Side-chain changes in a minibinder against a GFA family protein

The starting design was a helical minibinder of 94 residues, modelled with its second and third helices lying across strands and loops of a GFA family protein from Paradevosia shaoguanensis.

Target sequence: MSRLPRFPVEGRCLCGAASYVLAASPLAVYACHCRDCQRFASGPYAIGIIVNRKDMVFPQPAALASTQRRGDSGRIVRQFACAQCGTRLWHEADHAPDTIILRAGTLDEPGWARPAVHSWTRSRLPWVDLGDEPQFAGAVPSRDVLYDAWRAWLDAGET

Starting binder sequence: GDEDEEEENAELFRQLRETLEQLEEEYRAVKNGEKMPNASADDRETALRILKILIRKAREVIAKFENGNFSDQIRAQARNIKFMYASAREFMSQ

Predicted structure:
């Protein structure tokens, strides 16, 4: 069985006021265990899905609220949430304007969005089991690490 | 007041019906090769599936409007479909 669904796939916030379509397979799926991601997800880690912006069918801007913060590197990260119910949908970084990072839990059918890499495991909650996927105590060295791990995961499913 | 809200709901309903008509025409034009003639077969098929999703969403909201349901959630969905169509047209223009 393929490790990917048939695209396009749909996602939405809890209340349905902000919905989207993802038209093509993502570039990567990963988990981040840093404290910021634990707070943003209100859970043990966040699952991010890196997708090309051009593959998105976006909800209307009026359905969204955004906040931004400056990261340690000075780069701006902008978080997008449903203005009505607060569900966090994706974030963007100014250094990678051609991509967005979807929150896996907003997919209508999220089961295929299995992380291929775990980052910031230094702050992993001690009862969380990470399995056999590649792990990094801090940040990954580059996005290529994420892309390569995801492709390897997908390629293993082809056999 | 109530009269203003009724006018807003009627306009929203009219706009959604118009959007559905545009979606249905775009679906036919892509399927018949009148639009996206130089796109790959895969890109045309993806566009058709996106348009089908939007058509389904529009019809579902129209049915709720026809049953008198103009709740905040349903009105927001109607407005969202219009913008999703505009966003999908950007995808199809690539």

On the binder's second helix, Arg49, Ile50 and Ile53 lay over a target patch that included Pro8, Val21 and Val57, while Arg56 and Lys57 formed salt bridges with target Glu10. The third helix ran from Asn80, beside target Ser19 and Gln60, through Met84, against target Tyr20 and Val57, to Phe91, on target Ala23.

All structures and binding effects here are computed estimates, which only experiments could confirm. Each variant made one change to the running best, initially the starting design, and was compared with it.

1. The first variant changed serine 87 to threonine. On the binder's third helix, the serine lay against target Val57 and hydrogen-bonded to the backbone of target Phe58. The modelled interface deteriorated. Thr87 held no lasting contact, and binder Ala88 also lost Val57. Threonine keeps the hydroxyl, but its extra methyl group probably fitted poorly so close to the target backbone.

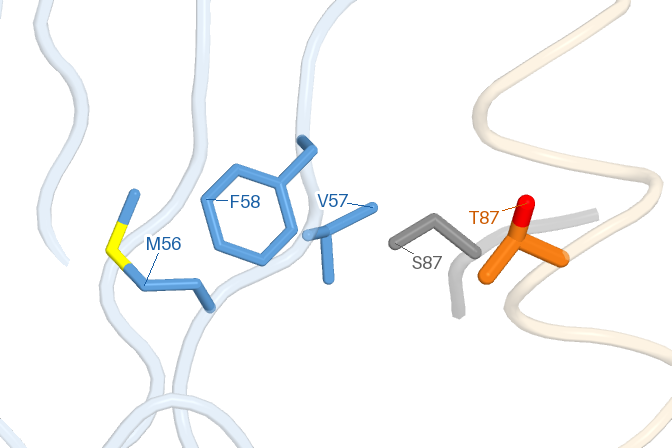
Serine 87 to threonine beside target Met56, Val57 and Phe58, with the old side chain gray, the new one orange and target residues blue. Only one of the repeated predictions is pictured each time, with dashes for its possible hydrogen bonds; the text counts only contacts that most of the models share.

2. Next came glutamate 45 to aspartate, on the second helix, where the glutamate only grazed target Arg6. The change was predicted to be harmless but brought no advantage, so glutamate stayed. The shorter acid made no persistent contact, while elsewhere binder Phe91 gained one with target Asp55. The brush with Arg6 apparently contributed little.

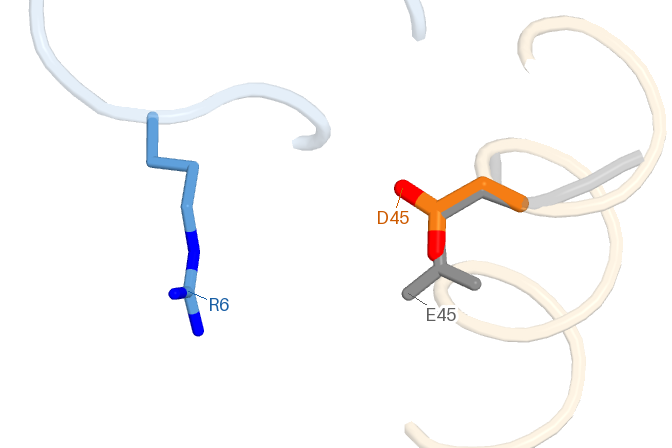
Glutamate 45 to aspartate, with target Arg6.

3. This variant changed alanine 88 to methionine, replacing a third-helix methyl group that rested on target Val57. It underperformed in silico. Met88 found no stable contact, binder Ser87 lost its hold on target Val57 and Phe58, and binder Phe91 left target Ala23. The longer side chain may have pushed this end of the helix away.

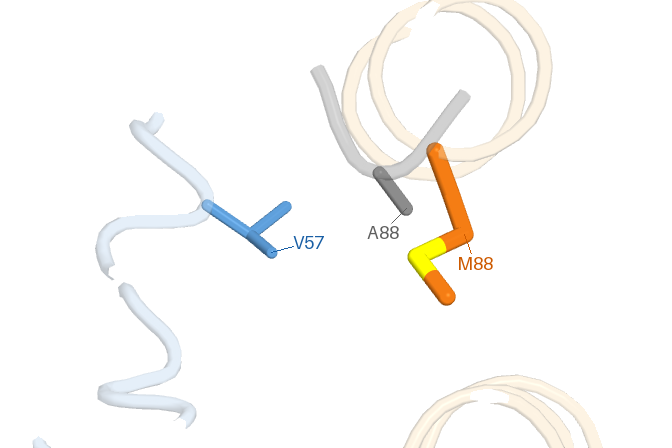
Alanine 88 to methionine, with target Val57.

4. On the second helix, the change was threonine 46 to valine. The threonine had made only faint contact with target Ala23. The variant was superior by the score and became the running best. Val46 lightly touched target Pro8 as well as Ala23. Valine has nearly the shape of threonine, with a methyl replacing the hydroxyl, which plausibly suited these nonpolar neighbours.

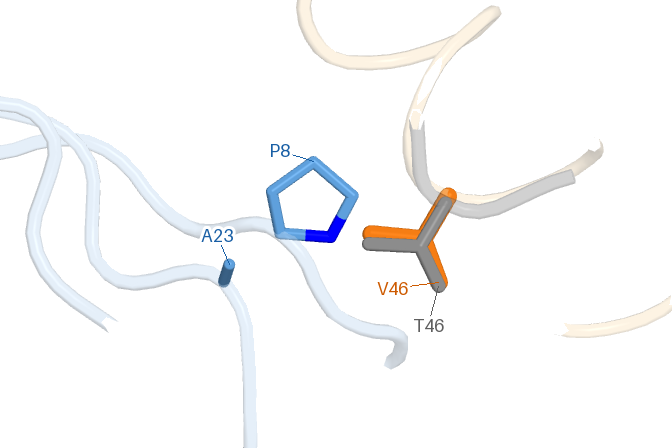
Threonine 46 to valine, with target Pro8 and Ala23.

5. Another second-helix change was isoleucine 53 to phenylalanine, at a residue nestled against target Pro8, Glu10 and Val21. The variant was far inferior by the score. It could not be placed reliably on the target, so no new contacts could be assigned. Both residues are hydrophobic, which suggested that the large, rigid ring was the wrong shape for the site.

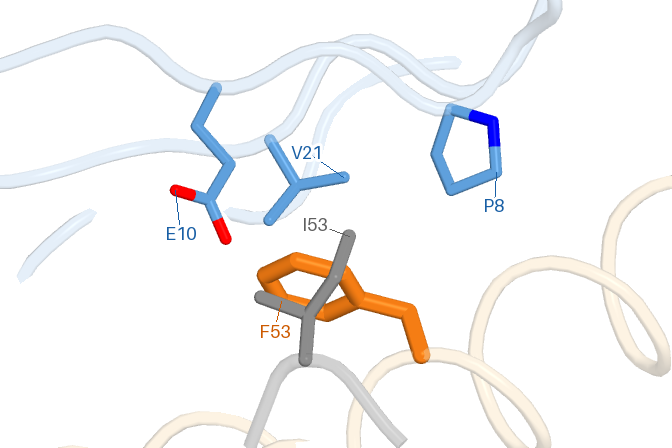
Isoleucine 53 to phenylalanine, with target Pro8, Glu10 and Val21.

6. The change alanine 88 to leucine returned to the methyl group facing target Val57. The modelled interface deteriorated sharply. Leu88 kept no regular contact, binder Ser87 again lost target Val57 and Phe58, and binder Met84 lost target Ser19. Together with methionine, this implied little room here, and branched leucine was perhaps harder to accommodate than a flexible chain.

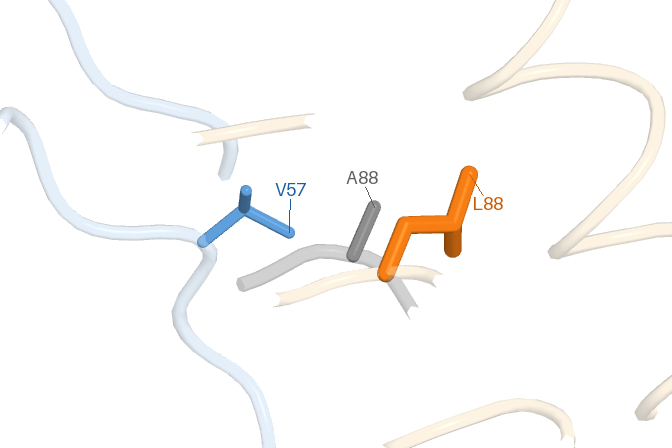
Alanine 88 to leucine, with target Val57.

7. Early in the third helix, the change glutamine 73 to histidine replaced a side chain lying on target Cys15. The variant performed about equally in silico and was not kept. His73 just brushed target Cys15 and Gln84. The ring seemed to be tolerated without adding a useful interaction.

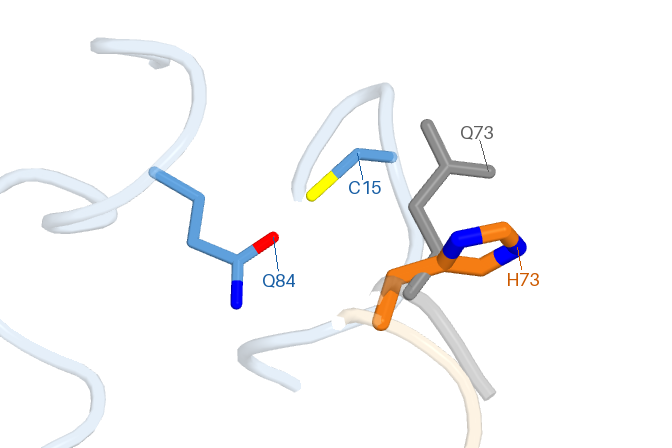
Glutamine 73 to histidine, with target Cys15 and Gln84.

8. The next change was isoleucine 50 to histidine, at a second-helix residue that sat against target Pro8 and Val57. It was predicted to be very harmful, and the variant had no trustworthy placement on the target. A likely reason was that burying a polar ring against nonpolar side chains costs it hydrogen bonds to water and offers no replacement.

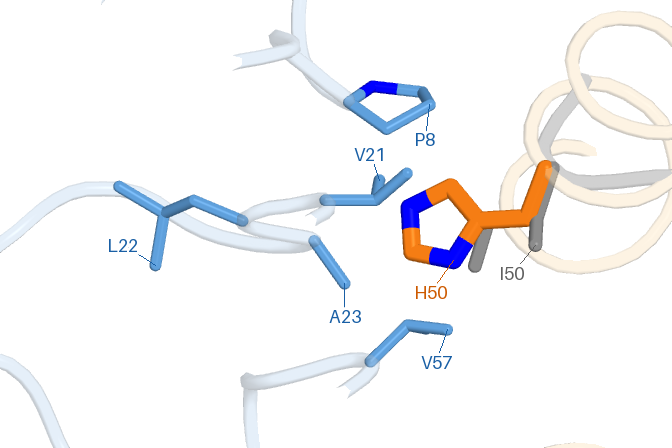
Isoleucine 50 to histidine, with the variant laid onto the earlier design's pose beside target Pro8, Val21, Leu22, Ala23 and Val57.

9. The change glutamate 45 to lysine reversed a charge that, in the running best, formed a salt bridge with target Arg6. The score was essentially level, and glutamate was retained. Lys45 had no settled partner, while binder Gln94 gained packing and a backbone hydrogen bond with target Lys54. The salt bridge appeared dispensable, as those exposed to water often are.

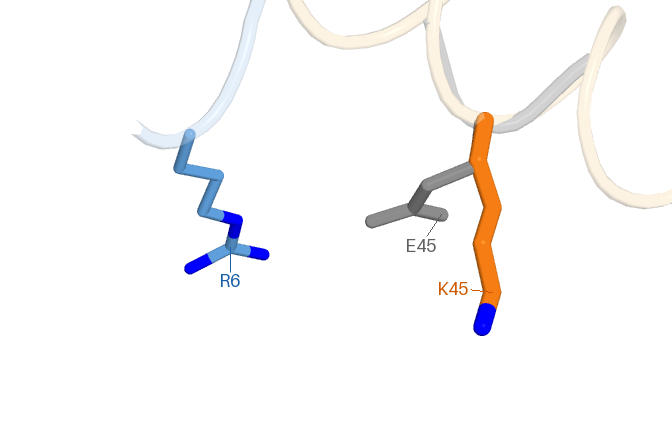
Glutamate 45 to lysine, with target Arg6.

10. On the third helix, the change was asparagine 80 to histidine. The asparagine had hydrogen-bonded to target Ser19 and the backbone of Gln60 while resting on Pro59. The variant underperformed badly in silico. His80 kept only the Pro59 contact. Binder Arg49, Ile50 and Ala76 also lost contacts with target Phe7, Val57 and Ala17, respectively. The ring probably could not reproduce the amide's bonding geometry and unsettled both helices.

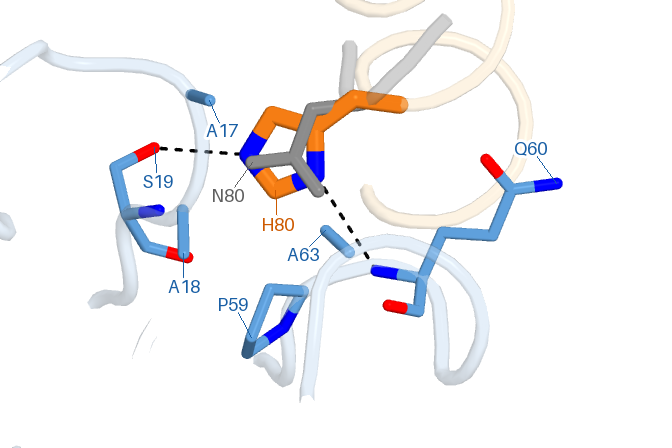
Asparagine 80 to histidine, with target Ala17, Ala18, Ser19, Pro59, Gln60 and Ala63.

11. The change glutamine 73 to asparagine shortened the side chain resting on target Cys15 by one carbon. The modelled interface improved, and this became the running best, with Val46 retained. Asn73 hydrogen-bonded to the backbone of Cys15 and to target Gln84, although binder Ala76 lost contact with target Ala17. The shorter chain seemed to hold its amide at a suitable distance from these partners.

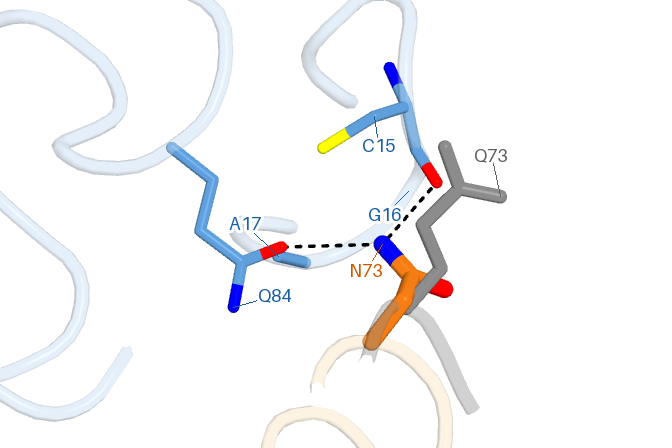
Glutamine 73 to asparagine, with target Cys15, Gly16, Ala17 and Gln84.

12. This variant changed arginine 79 to alanine, at a third-helix position in marginal contact with target Gln60. It was neither superior nor inferior by the score, so arginine stayed. Ala79 touched Gln60 just as lightly, suggesting that the long, charged side chain did little for the interface.

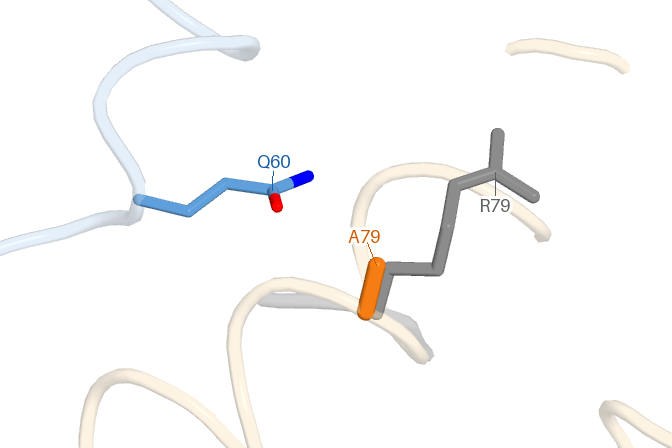
Arginine 79 to alanine, with target Gln60.

13. Near the end of the third helix, the change was phenylalanine 91 to tryptophan. The phenyl ring had been lying against target Ala23 and Asp55. The change was predicted to be helpful and joined Val46 and Asn73 in the running best. Trp91 preserved the packing and added a hydrogen bond to Asp55. Its indole NH, a donor that phenylalanine lacks, probably accounted for the gain.

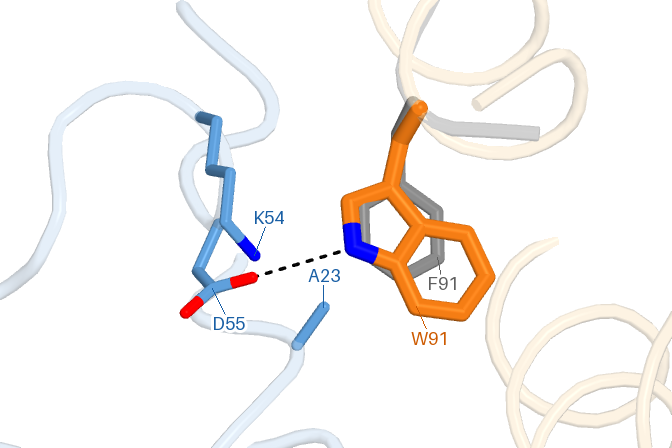
Phenylalanine 91 to tryptophan, with target Ala23, Lys54 and Asp55.

14. The change lysine 57 to asparagine replaced a second-helix residue that formed a salt bridge with target Glu10. The variant proved inferior by the score. Asn57 hydrogen-bonded to Glu10, but a neutral amide was probably a poor substitute for the positive charge. Binder Asp72 and Asn73 also lost hydrogen bonds to target Gln84, and binder Trp91 lost its bond to target Asp55, hinting at a wider shift.

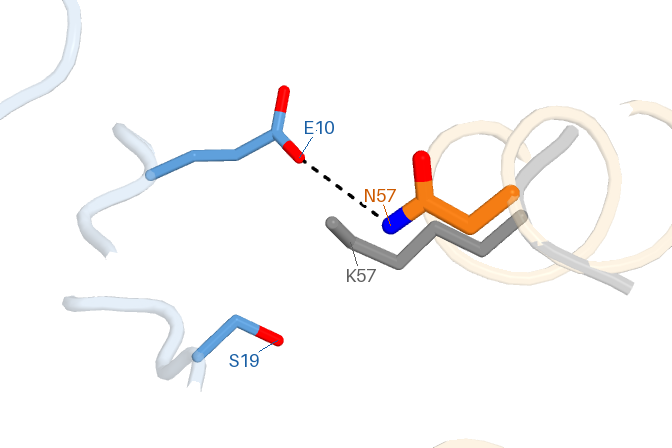
Lysine 57 to asparagine, with target Glu10 and Ser19.

15. Then came asparagine 73 to arginine, replacing the amide bonded to target Gln84 and the backbone of Cys15. This variant underperformed the running best in silico. Arg73 merely skimmed Cys15, and the backbone of binder Asp72 lost its hydrogen bond to Gln84. Like glutamine and histidine, arginine apparently could not place its polar groups where the compact asparagine did.

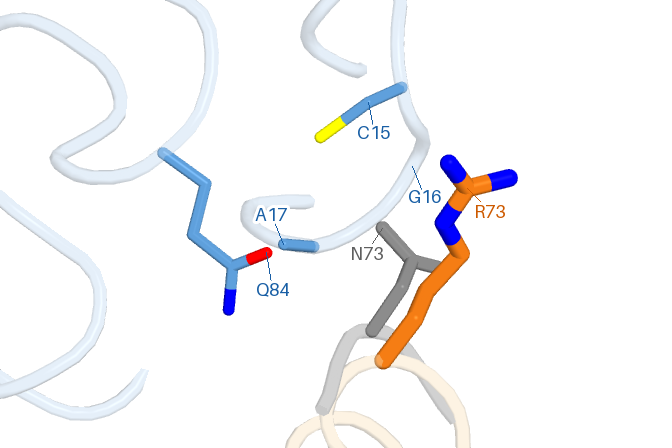
Asparagine 73 to arginine, with target Cys15, Gly16, Ala17 and Gln84.

16. On the second helix, the change was arginine 49 to aspartate. The arginine had leaned on target Pro8 and Arg6, bringing like charges close together. The modelled interface neither improved nor deteriorated, and arginine was kept. Asp49 formed a salt bridge with Arg6 and still met Pro8. The contacts did not explain why exchanging repulsion for attraction gained nothing.

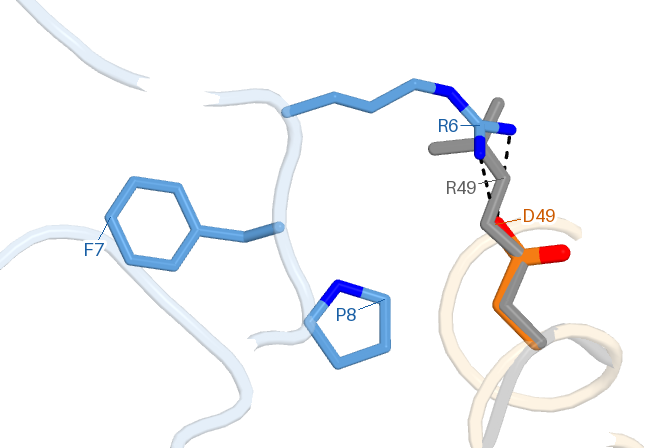
Arginine 49 to aspartate, with target Arg6, Phe7 and Pro8.

17. The change glutamate 45 to glutamine neutralized a side chain that now scarcely reached target Arg6. It was predicted to make no real difference and was not carried forward. Gln45 made no consistent contact. With the aspartate and lysine variants, this suggested that charge mattered little at this position.

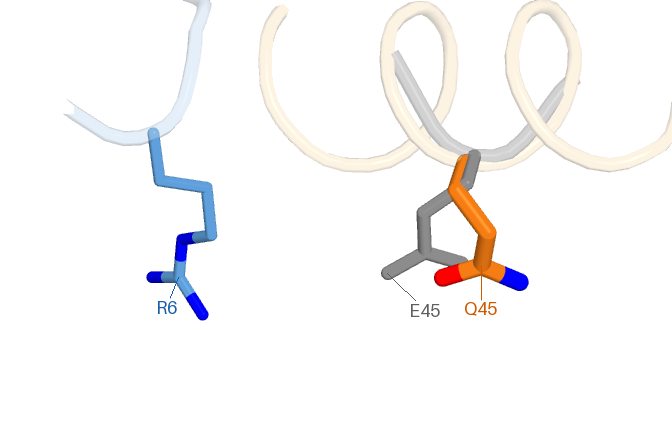
Glutamate 45 to glutamine, with target Arg6.

The best design overall was variant 13, which combined threonine 46 to valine, glutamine 73 to asparagine and phenylalanine 91 to tryptophan. It was far superior to the starting design by the score, and its interface was predicted with confidence.

Final binder sequence: GDEDEEEENAELFRQLRETLEQLEEEYRAVKNGEKMPNASADDREVALRILKILIRKAREVIAKFENGNFSDNIRAQARNIKFMYASAREWMSQ

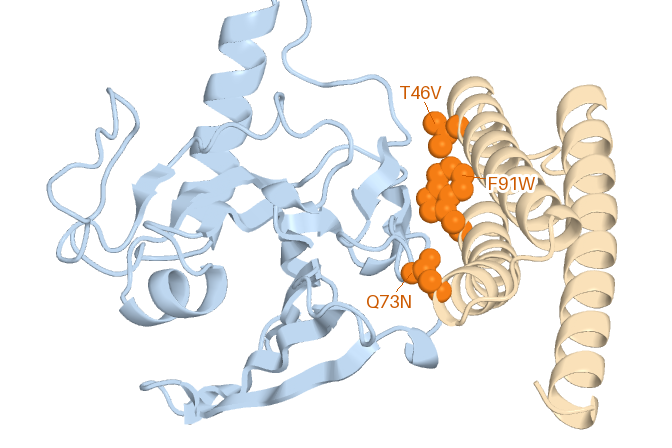
The final complex, with the target pale blue, the binder pale orange and the side chains that differ from the start as orange spheres.

For this target, the predictions favored a closely fitted nonpolar centre. Binder Ile50 and Ile53 covered target Pro8, Val21 and Val57, with Val46 beside them on target Ala23. The binder needed small side chains, Ser87 and Ala88, opposite target Val57. Binder Phe83 and Met84 also packed against the target, though neither was varied.

Around that centre, the predictions favored polar groups of the right reach: asparagine at binder position 73 for target Cys15 and Gln84, asparagine at 80 for the Gln60 backbone, and tryptophan at 91 for Asp55. They also favored a positive charge at binder position 57, where lysine joined Arg56 in pairing with target Glu10.

The changes to avoid, on these predictions, were rings at binder positions 50, 53 and 80, added bulk at 87 and 88, arginine at 73 and loss of the charge at 57. Binder positions 45, 49 and 79 tolerated the changes tried, and matching the charge of target Arg6 brought no computed benefit.